The target was a bacterial glutaredoxin family protein.

Target sequence: MSCEITLYTRGDCCLCEEMKEVVRRVAAEFSLRVSETDIDISDDLRRLYGSEVPVLFINGRKAFKYRVTEEELKKRLLREMDPAARH

Starting nanobody, numbered sequentially along the chain: QVQLQESGGGLVQAGGSLRLSCAASERISSFVIIGWYRQAPGKEREFVATITPTDFTEYADSVKGRFTISRDNAKNTVYLQMNSLKPEDTAVYYCAAVRFRRGEQEDYWGQGTQVTVSS

In silico complex, binder last:
């Protein structure tokens, strides 16, 4: 099982840049890849997330929108990786 | 073959302290998390505490303020200092570690060490 992180953003977005920095730092610590997608490449993405960017998905579920701290993100990733839940 | 070996368990009176050790066969900084889990008779295995290579720690609510996880990279060992022990802390304590290989999560478990807290 992999741990998938997807961040939806748009250009000219201060909150998006702040969240990118937090997500990139924490993902690097956990050796995880991050997929970053500009919602303006697709009408469907604009409709889905246009009022919610930046929005962060972890394993296909919406985990955070607008802001996240390093502590909050680390705690969420630790729950996703819990080996007791996987045995 | 990652091997994790717990030690330090035993019988202790309520209010007492124990320190558990988990020795790893590889550098502990190679794991994204390493930590402690416990299982009491008739119950599911539950999270107790974890530590990352950058010393980020997380604790179960039931042990916050009483238990402290730490690591010693030179000894390839993670510790759980358990203070103010209560009878409900009685369980087998397991060390577990997680890392990713080619994007896939790999979990490693020790054999467990018994902790018994008497009133």
């Amino acid at each position: 099982m992999s741990c998938e992180i997807t961040l939806y953003t748009r250009g000219d977005c201060c909150l998006c840049e702040e969240m990118k920095e937090v997500v990139r730092r924490v993902a690097a610590e956990f050796s995880l890849r991050v997929s970053e997608t500009d919602i303006d490449i697709s009408d469907d993405l604009r409709r889905l997330y246009g009022s919610e960017v930046p929005v962060l998905f972890i394993n296909g579920r919406k985990a955070f929108k607008y802001r996240v701290t390093e502590e909050e993100l680390k705690k969420r990733l630790l729950r996703e990786m819990d080996p007791a839940a996987r045995h | 073959q990652v091997q994790l070996q717990e030690s330090g368990g035993g019988l202790v009176q309520a209010g007492g302290s124990l320190r558990l050790s988990c020795a790893a066969s590889e550098r502990i900084s190679s794991f994204v998390i390493i930590g402690w889990y416990r299982q009491a008779p008739g119950k599911e295995r539950e999270f107790v505490a974890t530590i990352t290579p950058t010393d980020f720690t997380e604790y179960a609510d039931s042990v916050k303020g009483r238990f402290t996880i730490s690591r010693d990279n030179a000894k390839n060992t993670v510790y759980l200092q358990m203070n103010s022990l209560k009878p409900e802390d009685t369980a087998v304590y397991y060390c577990a570690a997680v890392r990713f290989r080619r994007g896939e999560q790999e979990d490693y478990w020790g054999q467990g060490t018994q902790v018994t807290v008497s009133s």

All structures and binding effects described here were computed, and none was measured experimentally.

## Variant 1: I33->F

The CDR1 mutation I33->F was computed to be favorable. Isoleucine had reached only target L78, whereas phenylalanine also met M81 and P83. The larger ring probably covered this hydrophobic patch more fully, and the variant became the parent sequence.

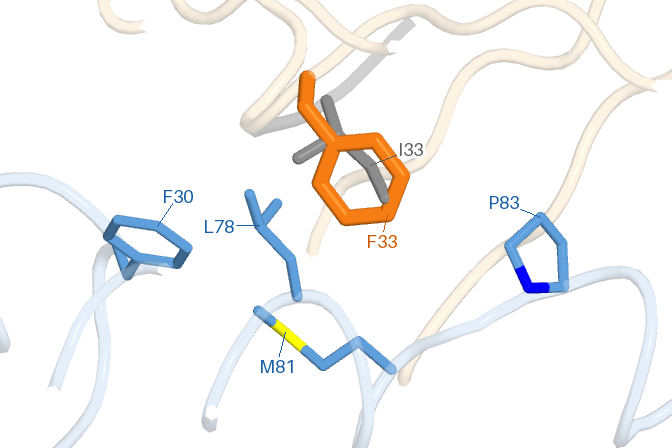
I33->F is shown with the old side chain in gray, the new one in orange, and target F30, L78, M81 and P83 in blue. Dashes in these pictures mark polar contacts in a single prediction; a bond that most other predictions lack is treated as absent in the text.

## Variant 2: E104->L

In CDR3, E104->L made no appreciable difference to predicted binding and was not kept. Leucine rested against target M1, which glutamate had only grazed. Chain ends are often mobile, so extra contact there may have been worth little.

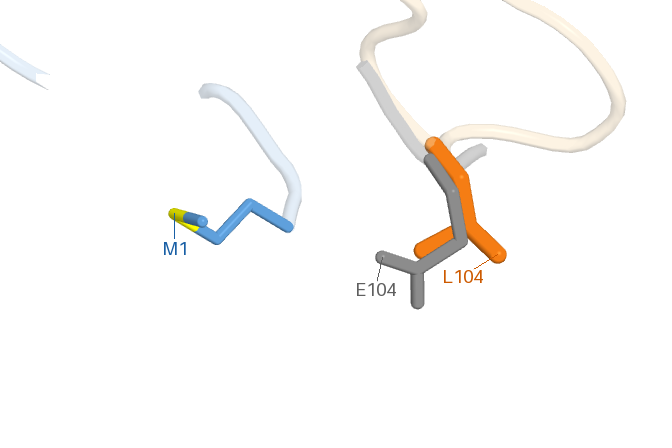
E104->L is shown beside target M1.

## Variant 3: T50->Y and T52->H

Combining T50->Y and T52->H in CDR2 gave a much poorer predicted binder, and both were dropped. Tyrosine kept the threonine's contact with target L78, and histidine turned a faint approach to E29 into contact with E29 and F30. However, binder F56 lost target L78. The larger side chains may have crowded this area, though neither was tested alone.

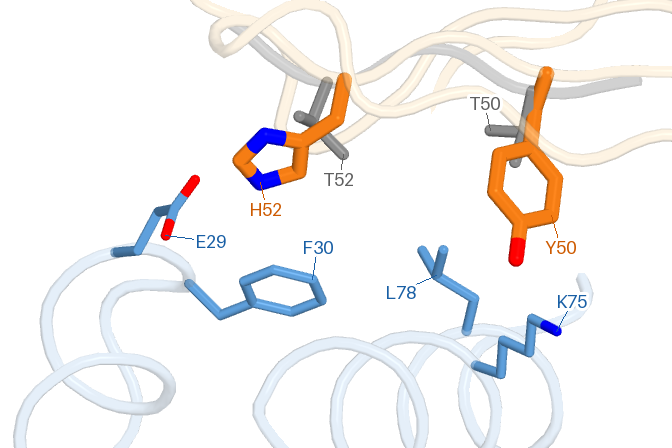
T50->Y and T52->H are shown with target E29, F30, K75 and L78.

## Variant 4: A96->E and E104->M

The CDR3 pair A96->E and E104->M was predicted to be very harmful and was discarded. Methionine gained contact with target M1, while glutamate, like alanine, hardly reached P83. Binder F33, Y37 and F56 lost target P83, A84 and L78 respectively, although contacts with F30 and D82 appeared. A charge near the nonpolar patch may have unsettled the fit.

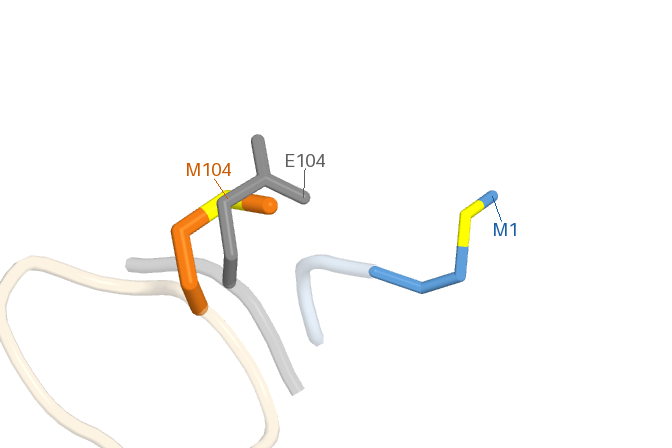
E104->M is shown next to target M1.

## Variant 5: V98->I

V98->I in CDR3 was computed to be unfavorable, so valine stayed. Isoleucine retained target P83 and added M81, and binder Y37 gained a hydrogen bond to target D82. These gains did not explain the decline.

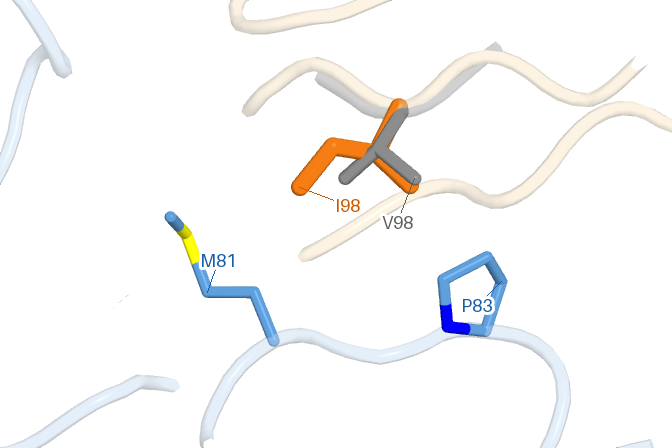
V98->I is shown with target M81 and P83.

## Variant 6: P53->R and T54->S

Together, P53->R and T54->S in CDR2 were predicted to be helpful, and both entered the parent sequence. Proline had made no steady contact, but arginine lay along target E29 and hydrogen-bonded to its backbone and to S31. Serine preserved the threonine's interactions with target E29 and added a hydrogen bond through its own backbone. Framework R45 also met target H87. Richer hydrogen bonding plausibly helped, but the credit could not be divided.

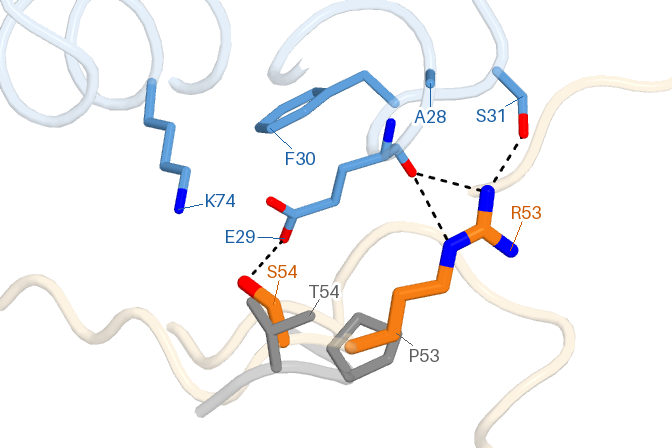
P53->R and T54->S are shown with target A28, E29, F30, S31 and K74.

## Variant 7: V32->Y and Q105->R

V32->Y in CDR1 with Q105->R in CDR3 was computed to be strongly unfavorable, leaving the parent sequence unchanged. Tyrosine added contact with target S31 and a hydrogen bond to the F30 backbone. Arginine lost the glutamine's backbone pairing with target M1 and brought a positive charge close to R86. Repulsion may have contributed, as may the looser hold of binder R53 and S54 on target E29.

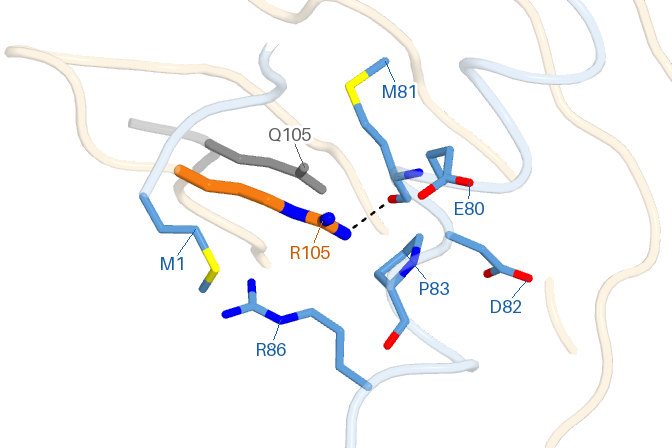
Q105->R is shown among target residues including M1, M81 and R86.

## Variant 8: F100->Y and Q105->F

The CDR3 mutations F100->Y and Q105->F produced a better predicted binder and were carried forward. Tyrosine kept target C3, L32 and M81, added S2, and hydrogen-bonded to the C3 backbone. Phenylalanine gave up the glutamine's hydrogen bonds but spread across target M1, S2, C3, M81 and R86. The rings appeared to bridge the target's N-terminus and its C-terminal region.

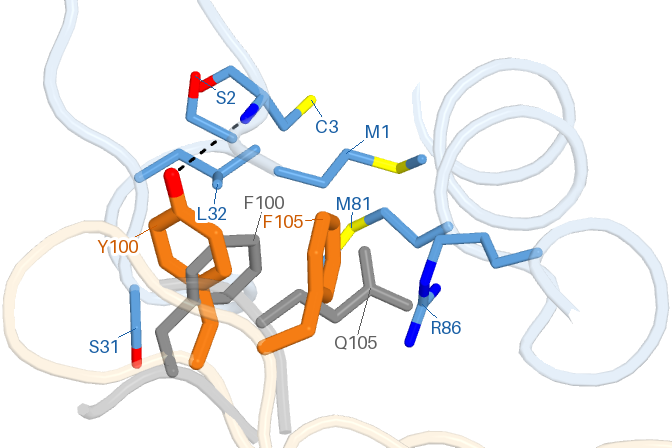
F100->Y and Q105->F are shown with target M1, S2, C3, L32, M81 and R86.

## Variant 9: T50->Y and Y100->F

Pairing T50->Y with the reversion Y100->F was predicted to be very harmful, and neither was retained. Binder Y50 kept target L78 and gained a hydrogen bond to D82, but binder E58 lost L78. Without its hydroxyl, the ring at position 100 touched only target L32. Either mutation could have been responsible, although both variants containing Y50 cost a neighbor its contact with target L78, suggesting crowding.

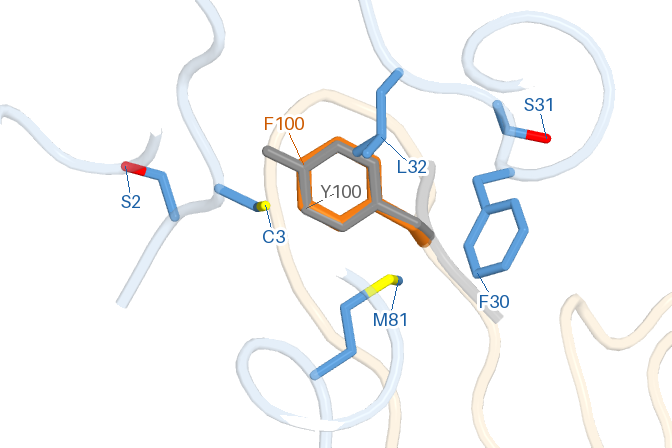
Y100->F is shown with target S2, C3, L32 and M81.

## Variant 10: F105->D

F105->D made a far poorer predicted binder and was rejected. Aspartate formed a salt bridge with target R86 but gave up the ring's contacts with M1, S2, C3 and M81. Charge pairing apparently could not replace that broad coverage.

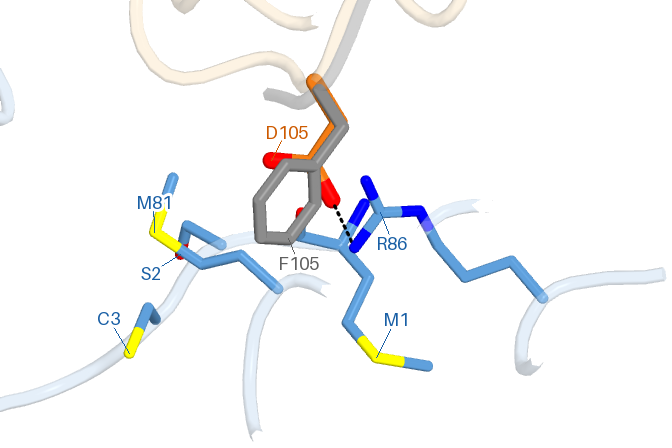
F105->D is shown with target M1, S2, C3, M81 and R86.

## Variant 11: F105->Y

At the same position, F105->Y was computed to be unfavorable, so phenylalanine remained. Tyrosine hydrogen-bonded to the backbone of target F30 and S31 and restored backbone pairing with M1, but no longer touched R86. Meanwhile, binder Y100 lost target S2, L32 and its hydrogen bond to C3. The new hydroxyl seemed to find partners at the neighboring ring's expense.

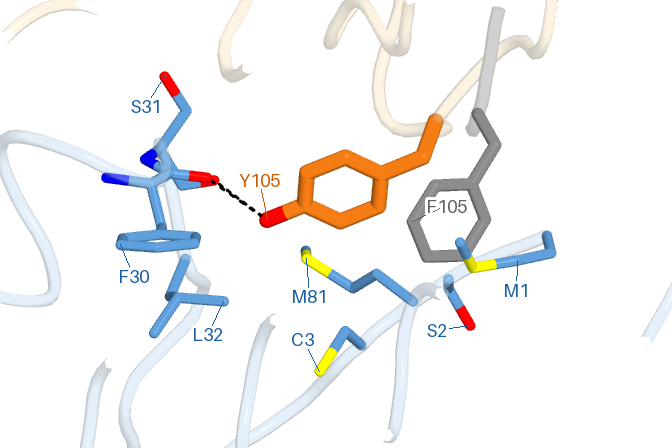
F105->Y is shown with target M1, S2, C3, F30, S31 and M81.

## Variant 12: R53->Y and V98->Y

Introducing R53->Y and V98->Y was predicted to be very harmful, and the parent sequence stood. Binder Y53 still touched target E29 but lacked the arginine's hydrogen bonds, and binder S54 lost its backbone bond to that glutamate. Position 98 traded target P83 for M81, while binder T52 and E58 lost target L78. Both the depleted polar network and the added bulk could have mattered.

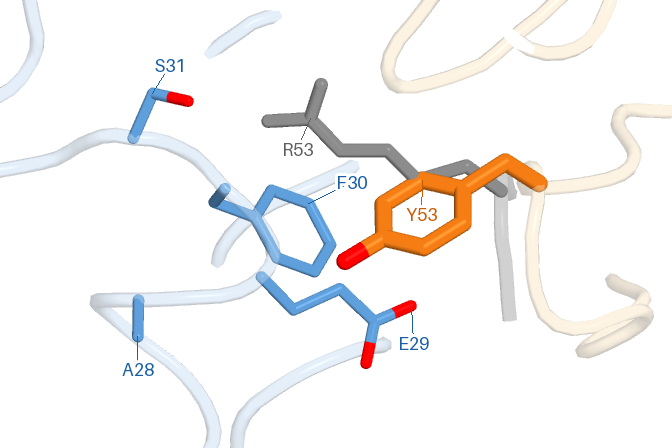
R53->Y is shown beside target A28, E29, F30 and S31.

## Variant 13: F56->Q and E58->Q

With F56->Q and E58->Q in CDR2, the nanobody was a much poorer predicted binder, so both were set aside. Binder Q56 kept target K74 and hydrogen-bonded to the E71 backbone, but lost the ring's contact with L78. Binder Q58 only brushed target K75 and L78. Reduced nonpolar coverage and the removal of a negative charge near lysine were both plausible causes.

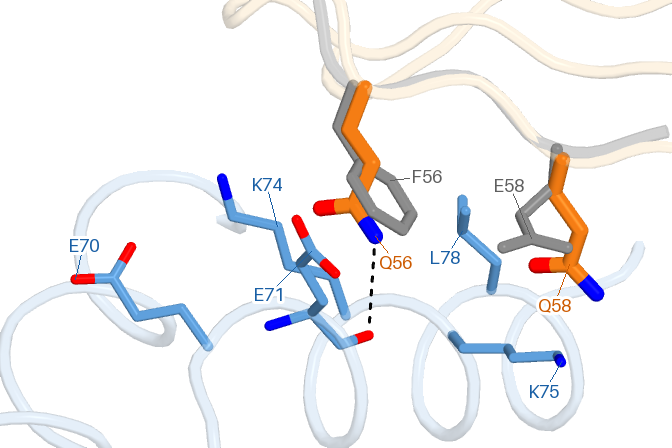
F56->Q and E58->Q are shown with target E71, K74, K75 and L78.

## Variant 14: T50->G and E58->N

Shortening two CDR2 residues through T50->G and E58->N was computed to be strongly unfavorable and was not adopted. Glycine lost target L78, and asparagine scarcely reached K75 or L78. Binder F33 also lost target M81 and P83, suggesting that the original side chains helped seat the wider hydrophobic patch.

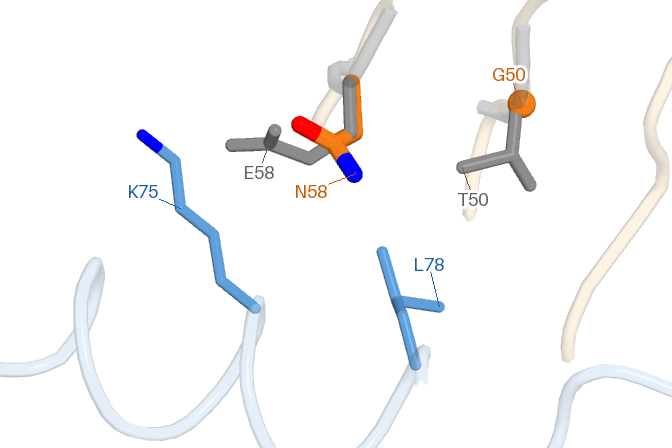
T50->G and E58->N are shown with target K75 and L78.

## Variant 15: F56->W and G103->A

F56->W in CDR2 plus G103->A in CDR3 was predicted to be harmful, and neither was kept. Tryptophan retained the phenylalanine's contacts, adding target K75 and a hydrogen bond to E71. Alanine, like glycine, only skimmed target M1 and S2. Binder T52 lost target L78, and binder S54 its backbone bond to target E29. The bigger ring may have shifted CDR2, or alanine may have restricted CDR3.

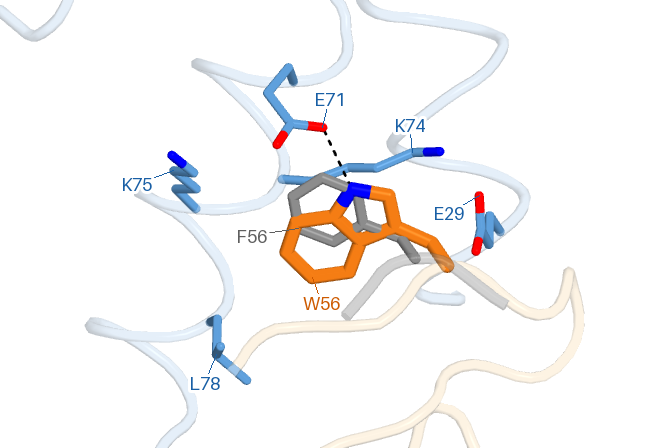
F56->W is shown with target E29, E71, K74, K75 and L78.

## Variant 16: V98->I

Tried again on the updated parent sequence, V98->I was predicted to be harmless but offered no gain, so valine stayed. Both side chains touched only target P83. The contrast with variant 5 suggested that tolerance for the extra carbon depended on the surrounding residues.

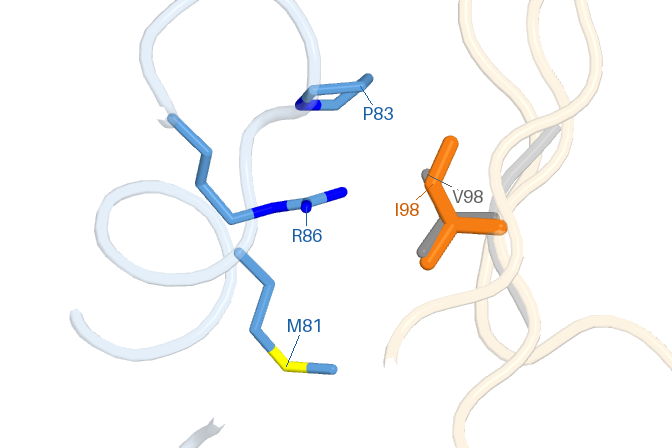
V98->I is shown with target M81, P83 and R86.

## Variant 17: F33->I

The reversion F33->I yielded a poorer predicted binder, and phenylalanine was retained. Isoleucine reached target L78 and M81 but not P83, and binder R53 no longer lay against target E29. As in variant 1, the ring seemed better suited to spanning the patch.

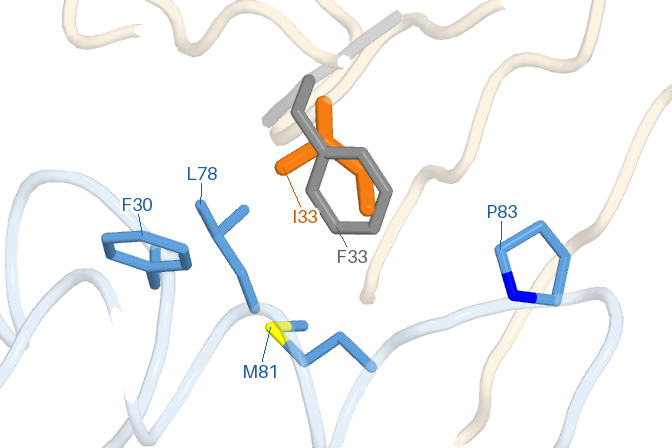
F33->I is shown with target F30, L78, M81 and P83.

## Variant 18: R53->F and F105->Y

R53->F combined with F105->Y was computed to be strongly unfavorable and was discarded. Phenylalanine could not supply the arginine's hydrogen bonds and hardly met target E29. Binder Y105 again bonded to the target backbone while binder Y100 lost contacts. The decline exceeded that for F105->Y alone, implying an additional cost from losing arginine.

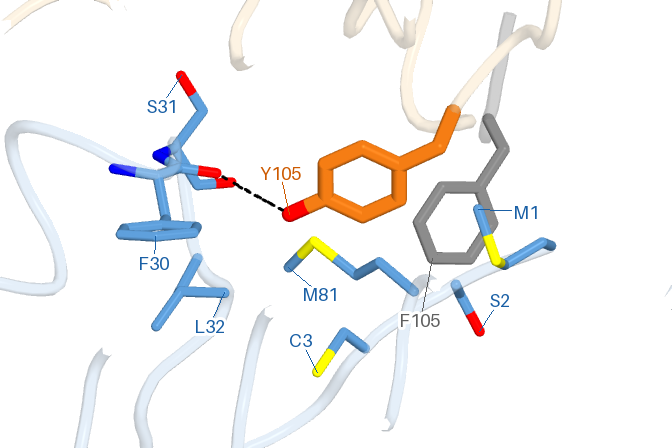
F105->Y is shown with target M1, S2, C3, F30, S31, L32 and M81.

## The resulting design

Variant 8 was the best overall and a far better predicted binder than the starting nanobody, with a confidently modelled interface. It carried I33->F, P53->R, T54->S, F100->Y and Q105->F.

Final sequence: QVQLQESGGGLVQAGGSLRLSCAASERISSFVFIGWYRQAPGKEREFVATITRSDFTEYADSVKGRFTISRDNAKNTVYLQMNSLKPEDTAVYYCAAVRYRRGEFEDYWGQGTQVTVSS

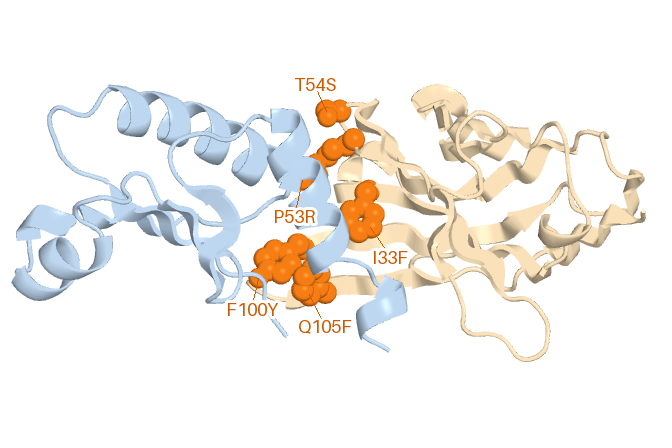
The final complex is shown with the target in pale blue, the binder in pale orange, and the side chains that differ from the start as orange spheres.

## What the predictions favored

The predictions favored close nonpolar coverage of target L78, M81 and P83, with phenylalanine at binder position 33 and a compact valine at 98. Binder T50, F56 and E58 also surrounded target L78, though their replacements were tested only in pairs. Binder Y37 and W109 covered target P83 and A84, and binder D107 paired with target R86, but these positions were never varied.

Near target E29 and S31, the preference was for hydrogen-bonding residues, supplied by binder R53 and S54. Between the target's N-terminus and M81, it was for aromatic rings, with tyrosine at binder position 100 and phenylalanine at 105.

The predictions argued against aspartate or tyrosine at binder position 105. Paired mutations also cast doubt on arginine there, aromatics at 53, tyrosine or glycine at 50, and amides at 56 and 58. New contacts often failed to improve predicted binding when neighboring residues lost theirs.